# Nanobody replacements against the protease Prp

The target was the ribosomal processing cysteine protease Prp from Lactobacillales.

Target sequence: MIRAQIQRDQAGNIVFFGLTGHADAGPYGSDIVCAAVSAVAIGAVNGIEQIAKVKPLVTMDAEAGGHLECRLPADLTVDQAKTAQVILANLALSLESIVADYADYVTLKYKVEA

Starting nanobody, numbered sequentially along the chain: EVQLVESGGGVVQPGGSLRLSCVASRITYIHLFMAWYRQTPGNQRDWLATISIYGYEEYADSVKGRFTVSRDNAKNTVYLQMNSLRPEDTALYYCRDWILDYWGQGTLVTVSS

Modelled complex:
């Protein structure tokens, strides 16, 4: 089971996303779900960095895998924040779409930070 | 050009309920994320709730449990059901296409005893 989490701040902006777990006990289709989730997540990290010109705070388990966290830093310019929010909105929508088709392998939970 | 039009505001007593509507004018555009905000004079607009096209809902802590966001994609309309209203909920209420950053003109909600 892959567990995706997206967090918004109290202003409604997406500030964090995280992925944990693997599709470790599924049929062949579970590998496809892992690949889809990884592609959209890594694409969002790269988009934040290369398009929004923001260096995100990224944590990965390089050896075991199955763990990725990405957090927007403080003090973004208006343009950086706006571009990062578009990228993160696209990630959120992509994850919702994957969950709609593959709910047995991936979940998505939203959280609002205090 | 996209236009968002809020309606359903009015005067209500504390503890009362109101249902706000937000209608988008261009039916050929799919609004992927829609949000509700409110504003009191001299203050920034406060985020209240967001709903995705897939129906995922999120709420600011100040309104969670009292407000419910919903949408009817066939009517290109988003709703805010406001229950257990308090004088502190008095504000101008806006809907927003969160991606395109289009805002409506607002609808006034007044909660007074």
């Amino acid at each position: 089971m892959i567990r995706a989490q997206i967090q918004r701040d109290q202003a409604g902006n997406i500030v964090f996303f995280g992925l944990t777990g693997h599709a470790d006990a599924g049929p062949y289709g579970s590998d496809i779900v892992c690949a889809a989730v990884s592609a959209v997540a890594i694409g969002a990290v790269n988009g934040i960095e290369q398009i929004a010109k923001v260096k995100p705070l990224v944590t990965m388990d390089a050896e075991a895998g199955g763990h990725l966290e990405c957090r927007l830093p403080a003090d973004l310019t208006v343009d950086q924040a706006k571009t990062a929010q578009v990228i993160l909105a696209n990630l959120a929508l992509s994850l919702e779409s994957i969950v709609a088709d593959y709910a047995d392998y991936v979940t998505l939970k939203y959280k609002v930070e205090a | 050009e996209v236009q968002l039009v809020e309606s359903g505001g009015g005067v209500v007593q504390p503890g009362g309920s109101l249902r706000l509507s937000c209608v988008a004018s261009r039916i050929t555009y799919i609004h992927l994320f829609m949000a509700w905000y409110r504003q009191t004079p001299g203050n920034q607009r406060d985020w209240l709730a967001t709903i995705s096209i897939y129906g995922y809902e999120e709420y600011a802590d100040s309104v969670k449990g009292r407000f419910t966001v919903s949408r009817d994609n066939a009517k290109n309309t988003v709703y805010l059901q406001m229950n257990s209203l308090r004088p502190e909920d008095t504000a101008l209420y806006y809907c927003r296409d969160w991606i395109l950053d289009y805002w409506g003109q607002g609808t006034l909600v007044t909660v007074s005893s």

All structures and binding effects described here were predicted by computation, and none was measured in a laboratory.

## The binder loops along the target's helices

The first design combined F33K, Y56V and W98F. In the binder, F33 had rested against target A89 and L93, Y56 against E96, L108 and Y110, and W98 against I14, Q85 and A89. Predicted binding was far worse, and the model could not place the nanobody reliably. A charge on a hydrophobic patch and the loss of a ring at 56 were both plausible causes.

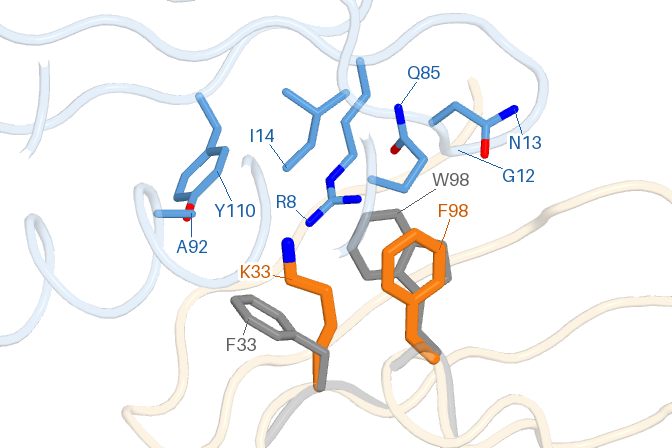
Binder W98F and F33K, laid onto the earlier pose near target I14, Q85 and A92, with old side chains gray, new ones orange and target residues blue. The close-ups each come from a single predicted structure, whose polar contacts are dashed; the discussion ignores those that don't recur across predictions.

F33M came next, with Y54K. Binder F33 had covered target A89 and L93, while Y54 lay along L93, E96 and S97 and hydrogen-bonded to S97. The pair was predicted to diminish binding. Two aromatic surfaces had gone at once, but the pose was too uncertain to show which mattered.

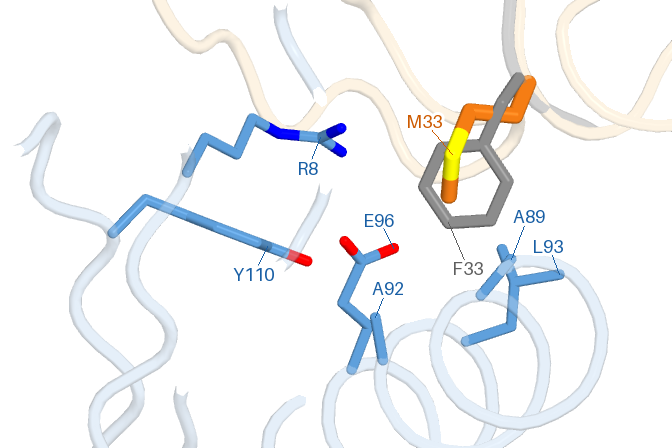
Binder F33M near target A89, A92 and L93.

L32V and F33R changed neighbors in CDR1 that both touched target L93, with F33 also reaching A89. This design was inferior by the score and had no dependable binding geometry. Arginine may have been a poor match for the nonpolar patch, though the shorter valine could have contributed.

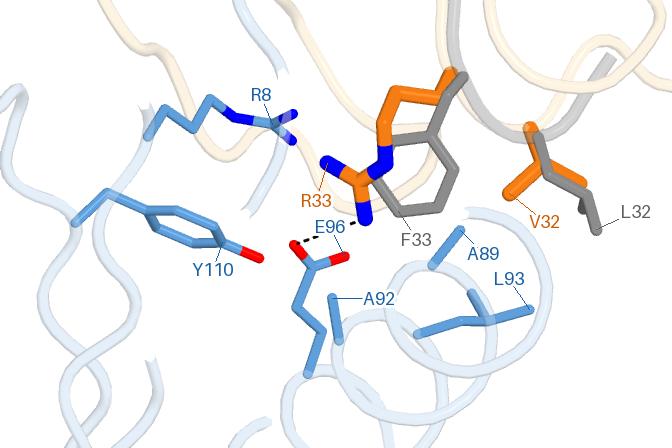
Binder F33R and L32V beside target A89 and L93.

Another design carried L32M, Y54Q and E58D. Binder L32 had touched target L93, Y54 had met L93, E96 and S97, and E58 had lain against Y110 and formed a salt bridge with R8. The result was a predicted loss, again without a trustworthy pose. Aspartate keeps the charge but is one carbon shorter, so it might have strained the salt bridge. The starting sequence remained the working design.

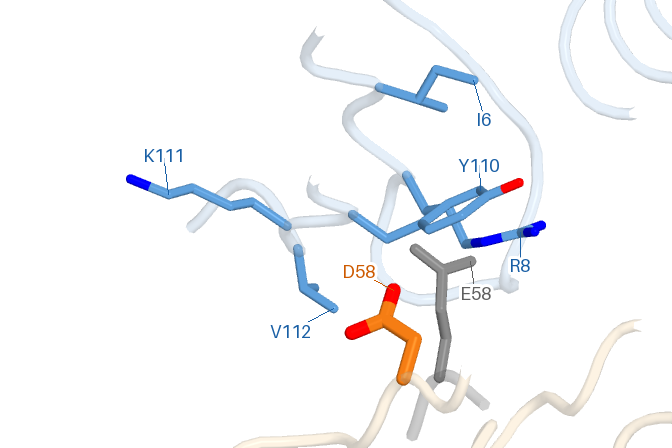
Binder E58D near target R8 and Y110.

T28S and L32P were both in CDR1, where T28 had no lasting contact and L32 leaned on target L93. The design was predicted to bind far more tightly and became the working design. Binder P32 still touched L93, S28 stayed free, and Y54 gained a contact with target A100. Proline restricts the backbone and may have held the loop in a useful shape, although its effect was not separated from that of serine.

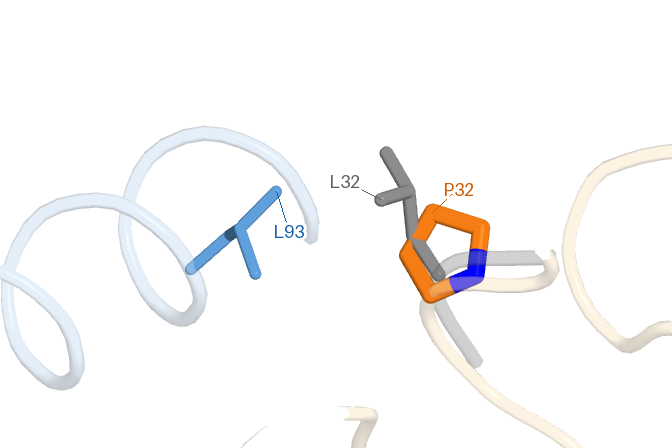
Binder L32P beside target L93.

F33M, Y56F and W98F were then added together. Binder F33 had touched target A89 and L93, Y56 had touched E96, L108 and Y110, and W98 by now sat against G12, N13 and Q85. They were predicted to boost binding, and all three were carried forward.

Binder M33 kept both partners, F56 added target V99, and F98 settled on Q85 and A89. Elsewhere, binder W47 left target Q10, and Y54 lost its A100 contact and its hydrogen bond to S97. A better hydrophobic fit may have outweighed those losses. F33M and W98F had each appeared in a losing design, so the accompanying residues evidently mattered.

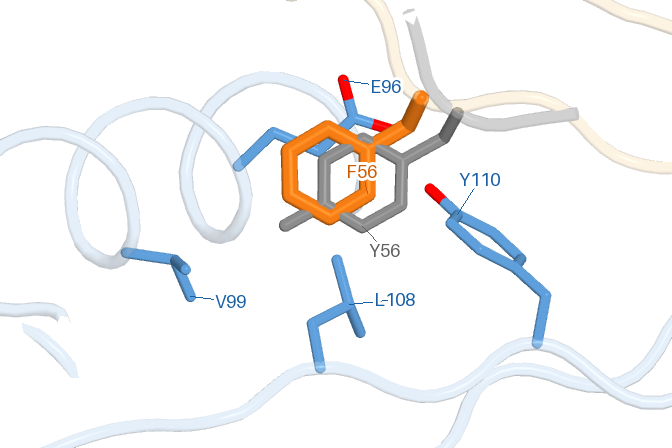
Binder Y56F among target E96, V99, L108 and Y110.

## CDR2 between target R8 and E96

T50E and I53Y replaced a binder threonine in contact with target R8 and an isoleucine that only grazed L93. Binding was predicted to be much weaker. E50 did form a salt bridge with R8, while Y53 found no stable partner. The contacts did not explain the loss, though a second acid near binder E58 might have been costly to bury.

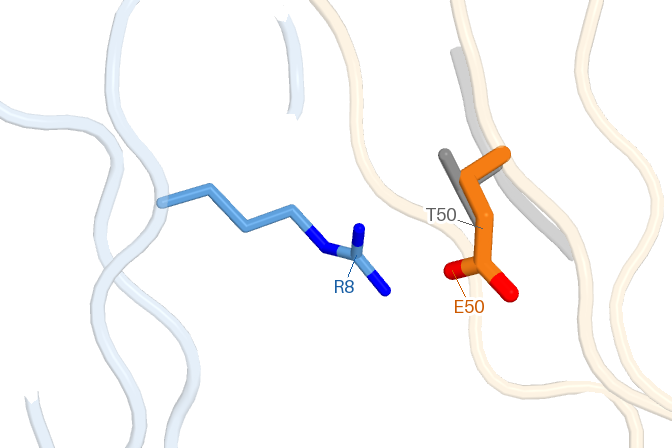
Binder T50E next to target R8.

Y54R and G55K introduced two positive charges. Binder Y54 had lain along target L93, E96 and S97, and G55 had made no regular contact. This design was superior by the score and took over as the working design. R54 gave up L93, but it touched E96, S97 and A100 and restored the hydrogen bond to S97. K55 had no steady partner. Arginine's reach and the added charge near acidic E96 probably helped, yet charge at 54 was no guarantee, given the earlier loss with Y54K.

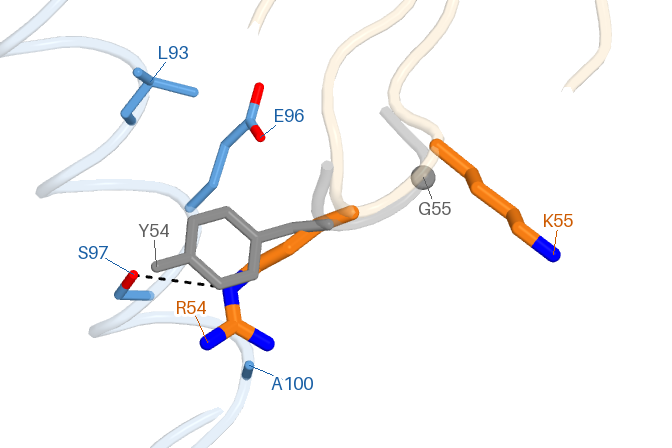
Binder Y54R and G55K with target L93, E96, S97 and A100.

R54N and F56N put short amides at two CDR2 positions. Binder R54 had spanned target E96, S97 and A100, and F56 had covered E96, L108 and Y110. The design was predicted to bind worse. N54 hydrogen-bonded to E96 but no longer reached S97 or A100, and N56 lost L108. The new bond apparently did not make up for the smaller contact surface.

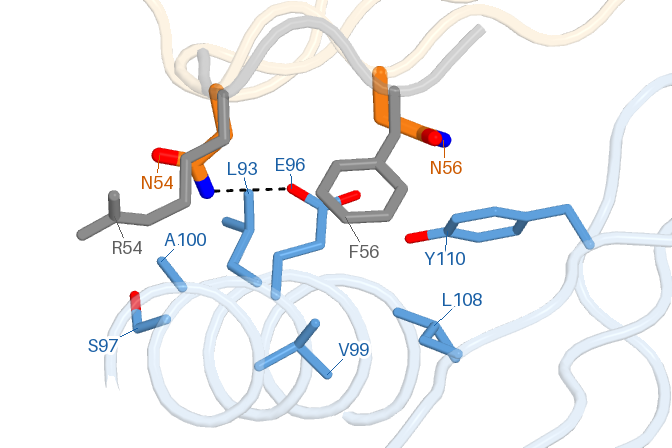
Binder R54N and F56N near target E96, S97, A100, L108 and Y110.

P32W, S52Y and R54H brought in three aromatic rings. Binder P32 had touched target L93, S52 had hydrogen-bonded to E96, and R54 had extended past E96 to S97 and A100. A large predicted loss followed, with no reliable placement on the target. Bulky rings in place of proline and serine may have crowded the helix.

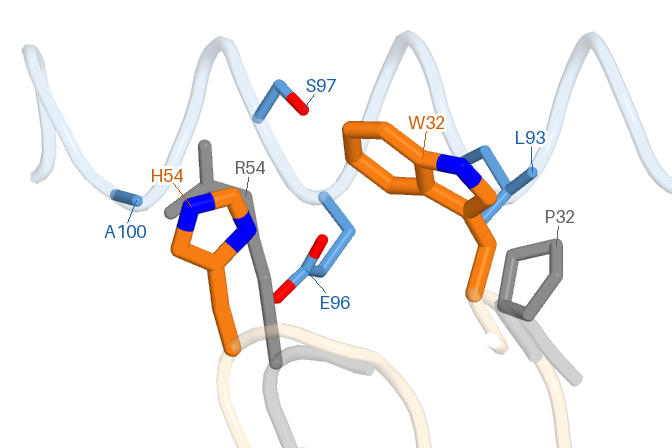
Binder R54H and P32W by target L93, E96, S97 and A100.

## CDR3 and the surface around target A89

P32T, T50S and F98Y altered all three loops. Binder P32 had met target L93, T50 had met R8, and F98 had rested on Q85 and A89. By the score, the design was far inferior. T32 kept L93, but S50 only brushed R8. Y98 traded its packing for a hydrogen bond to the backbone of target G12, and binder I99 came away from A89. A looser CDR1 and thinner packing could both have contributed.

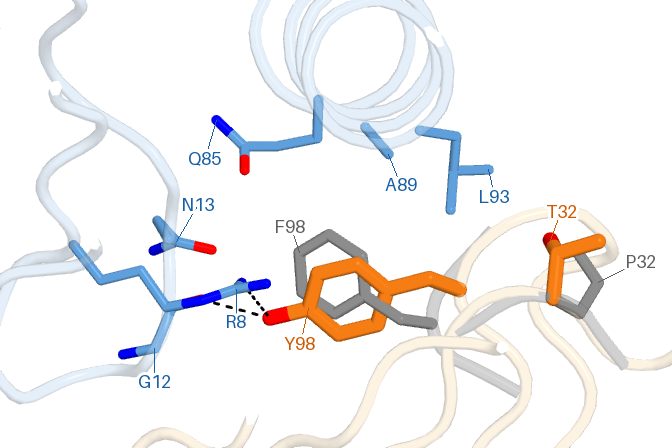
Binder F98Y and P32T with target G12, Q85, A89 and L93.

R54P was paired with I99L. Binder R54 had engaged target E96, S97 and A100, and I99 had sat against V86 and A89. The pair was predicted to diminish binding sharply, and the pose became uncertain. Proline could not have supplied arginine's hydrogen bond and may have distorted CDR2, while the effect of leucine's different branching remained unknown.

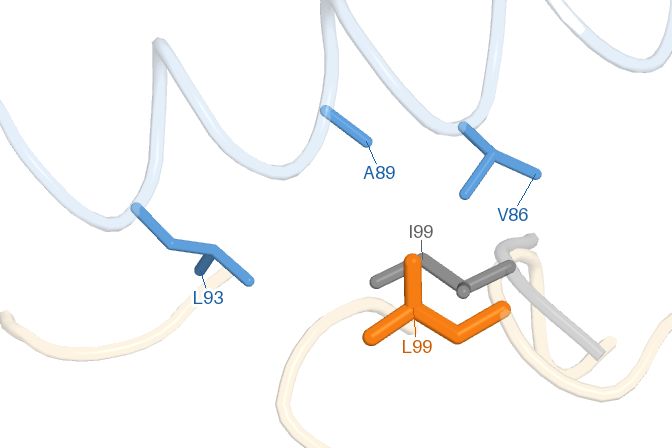
Binder I99L, laid onto the earlier pose beside target V86, A89 and L93.

F98Y returned with T50I, replacing the binder ring on target Q85 and A89 and the threonine against R8. Predicted binding was essentially unchanged, and the working design stayed as it was. I50 kept the R8 contact, and Y98 hydrogen-bonded to target N13, Q85 and the G12 backbone. Binder D61 also gained packing and a backbone hydrogen bond with target Q10. The polar gains may only have offset the lost packing. This suggested that the earlier loss with F98Y owed more to P32T or T50S.

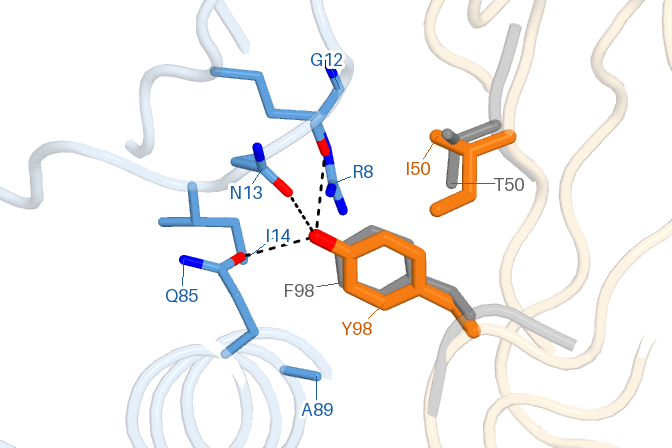
Binder F98Y and T50I with target R8, G12, N13 and Q85.

## CDR2 and its neighbors around target L93 and E96

S52Y and I53D replaced the binder serine that hydrogen-bonded to target E96 and the isoleucine at the edge of L93. The design was predicted to bind far more weakly and could not be positioned with confidence. Both designs containing Y52 had fared this way, which suggested limited room there. Aspartate might also have been repelled by E96.

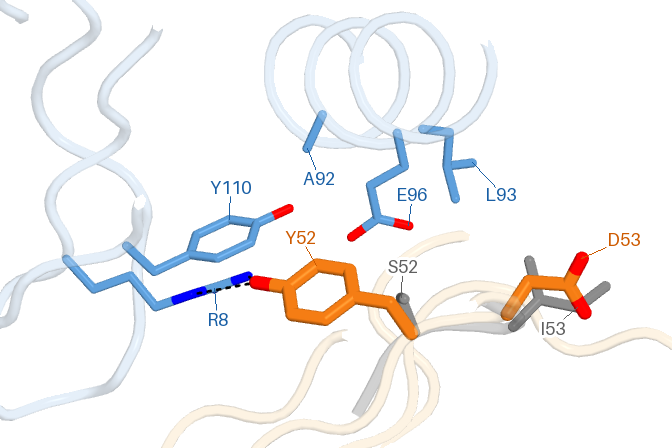
Binder S52Y and I53D near target A92, L93 and E96.

R54Y and F98W restored two starting residues. Binder R54 had touched target E96, S97 and A100, and F98 had touched Q85 and A89. The reversal gave a predicted loss. Y54 regained L93 but lacked A100 and the hydrogen bond to S97, while W98 shifted to target G12 and N13. The larger ring may have fitted less well against the helix, though either replacement could have been responsible.

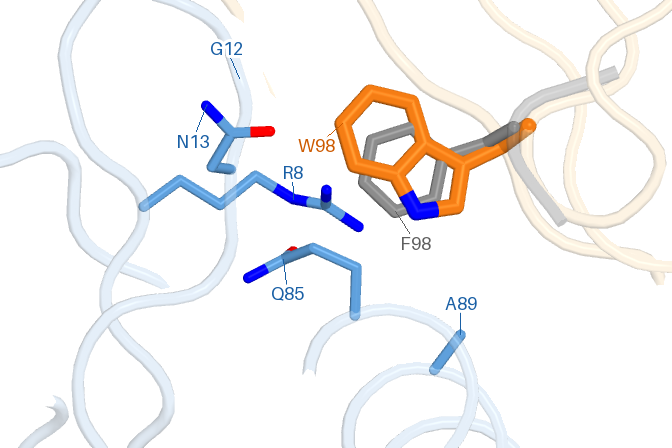
Binder F98W among target G12, N13, Q85 and A89.

R54E and F56L changed the binder arginine along target E96, S97 and A100 and the ring over E96, L108 and Y110. Predicted binding was much worse. E54 touched only E96, placing like charges together, and L56 lost L108. Repulsion was a likely contributor, and leucine seemed unable to cover the same surface as a flat ring.

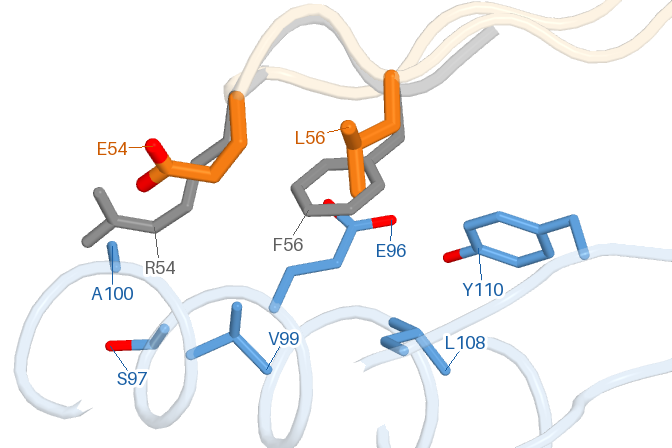
Binder F56L and R54E with target E96, S97, L108 and Y110.

M33Q and F56K replaced two hydrophobic binder residues, one on target A89 and L93 and the other on E96, L108 and Y110. The predicted loss was large, and no credible pose emerged. Glutamine is close to methionine in size, so its polarity may have been the problem at 33, while lysine removed the ring at 56.

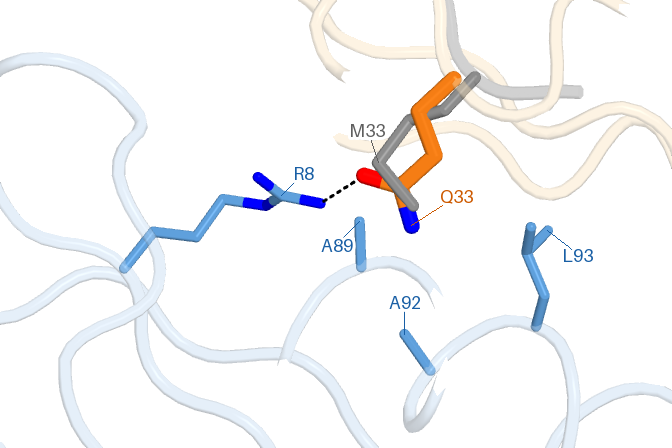
Binder M33Q near target A89, A92 and L93.

## The whole interface

The best design carried T28S, L32P, F33M, Y54R, G55K, Y56F and W98F. It was predicted to bind far better than the starting nanobody, with a confidently modelled interface.

Final sequence: EVQLVESGGGVVQPGGSLRLSCVASRISYIHPMMAWYRQTPGNQRDWLATISIRKFEEYADSVKGRFTVSRDNAKNTVYLQMNSLRPEDTALYYCRDFILDYWGQGTLVTVSS

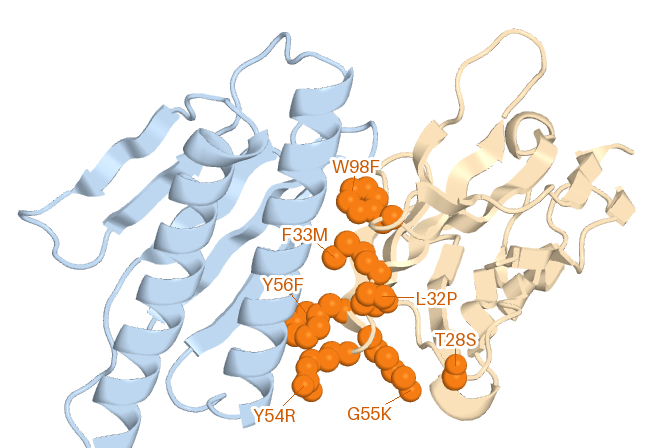
The final complex, with the target pale blue, the binder pale orange and side chains that differ from the start shown as orange spheres.

## What the target wants from a binder

The predictions favored nonpolar cover for the target helix at V86, A89 and L93, supplied by binder P32, M33, F98 and I99. Methionine or phenylalanine served at 33, and tyrosine at 98 was tolerated alongside I50.

Around target E96, they favored a small hydrogen-bonding serine at binder 52, an arginine at 54 reaching S97 and A100, and an aromatic ring at 56 against L108 and Y110. Target R8 was held by the salt bridge from binder E58, with W47 and a threonine or isoleucine at 50 against it. Binder D61 added a hydrogen bond to target Q10.

Designs scored worse when they had polar or charged residues at binder 33, a bulky ring at 52, an acid at 50, 53 or 54, or a nonaromatic residue at 56, or when they gave up P32. Every replacement was made alongside others, so these preferences remained inferences. New hydrogen bonds and salt bridges did not by themselves ensure better predicted binding.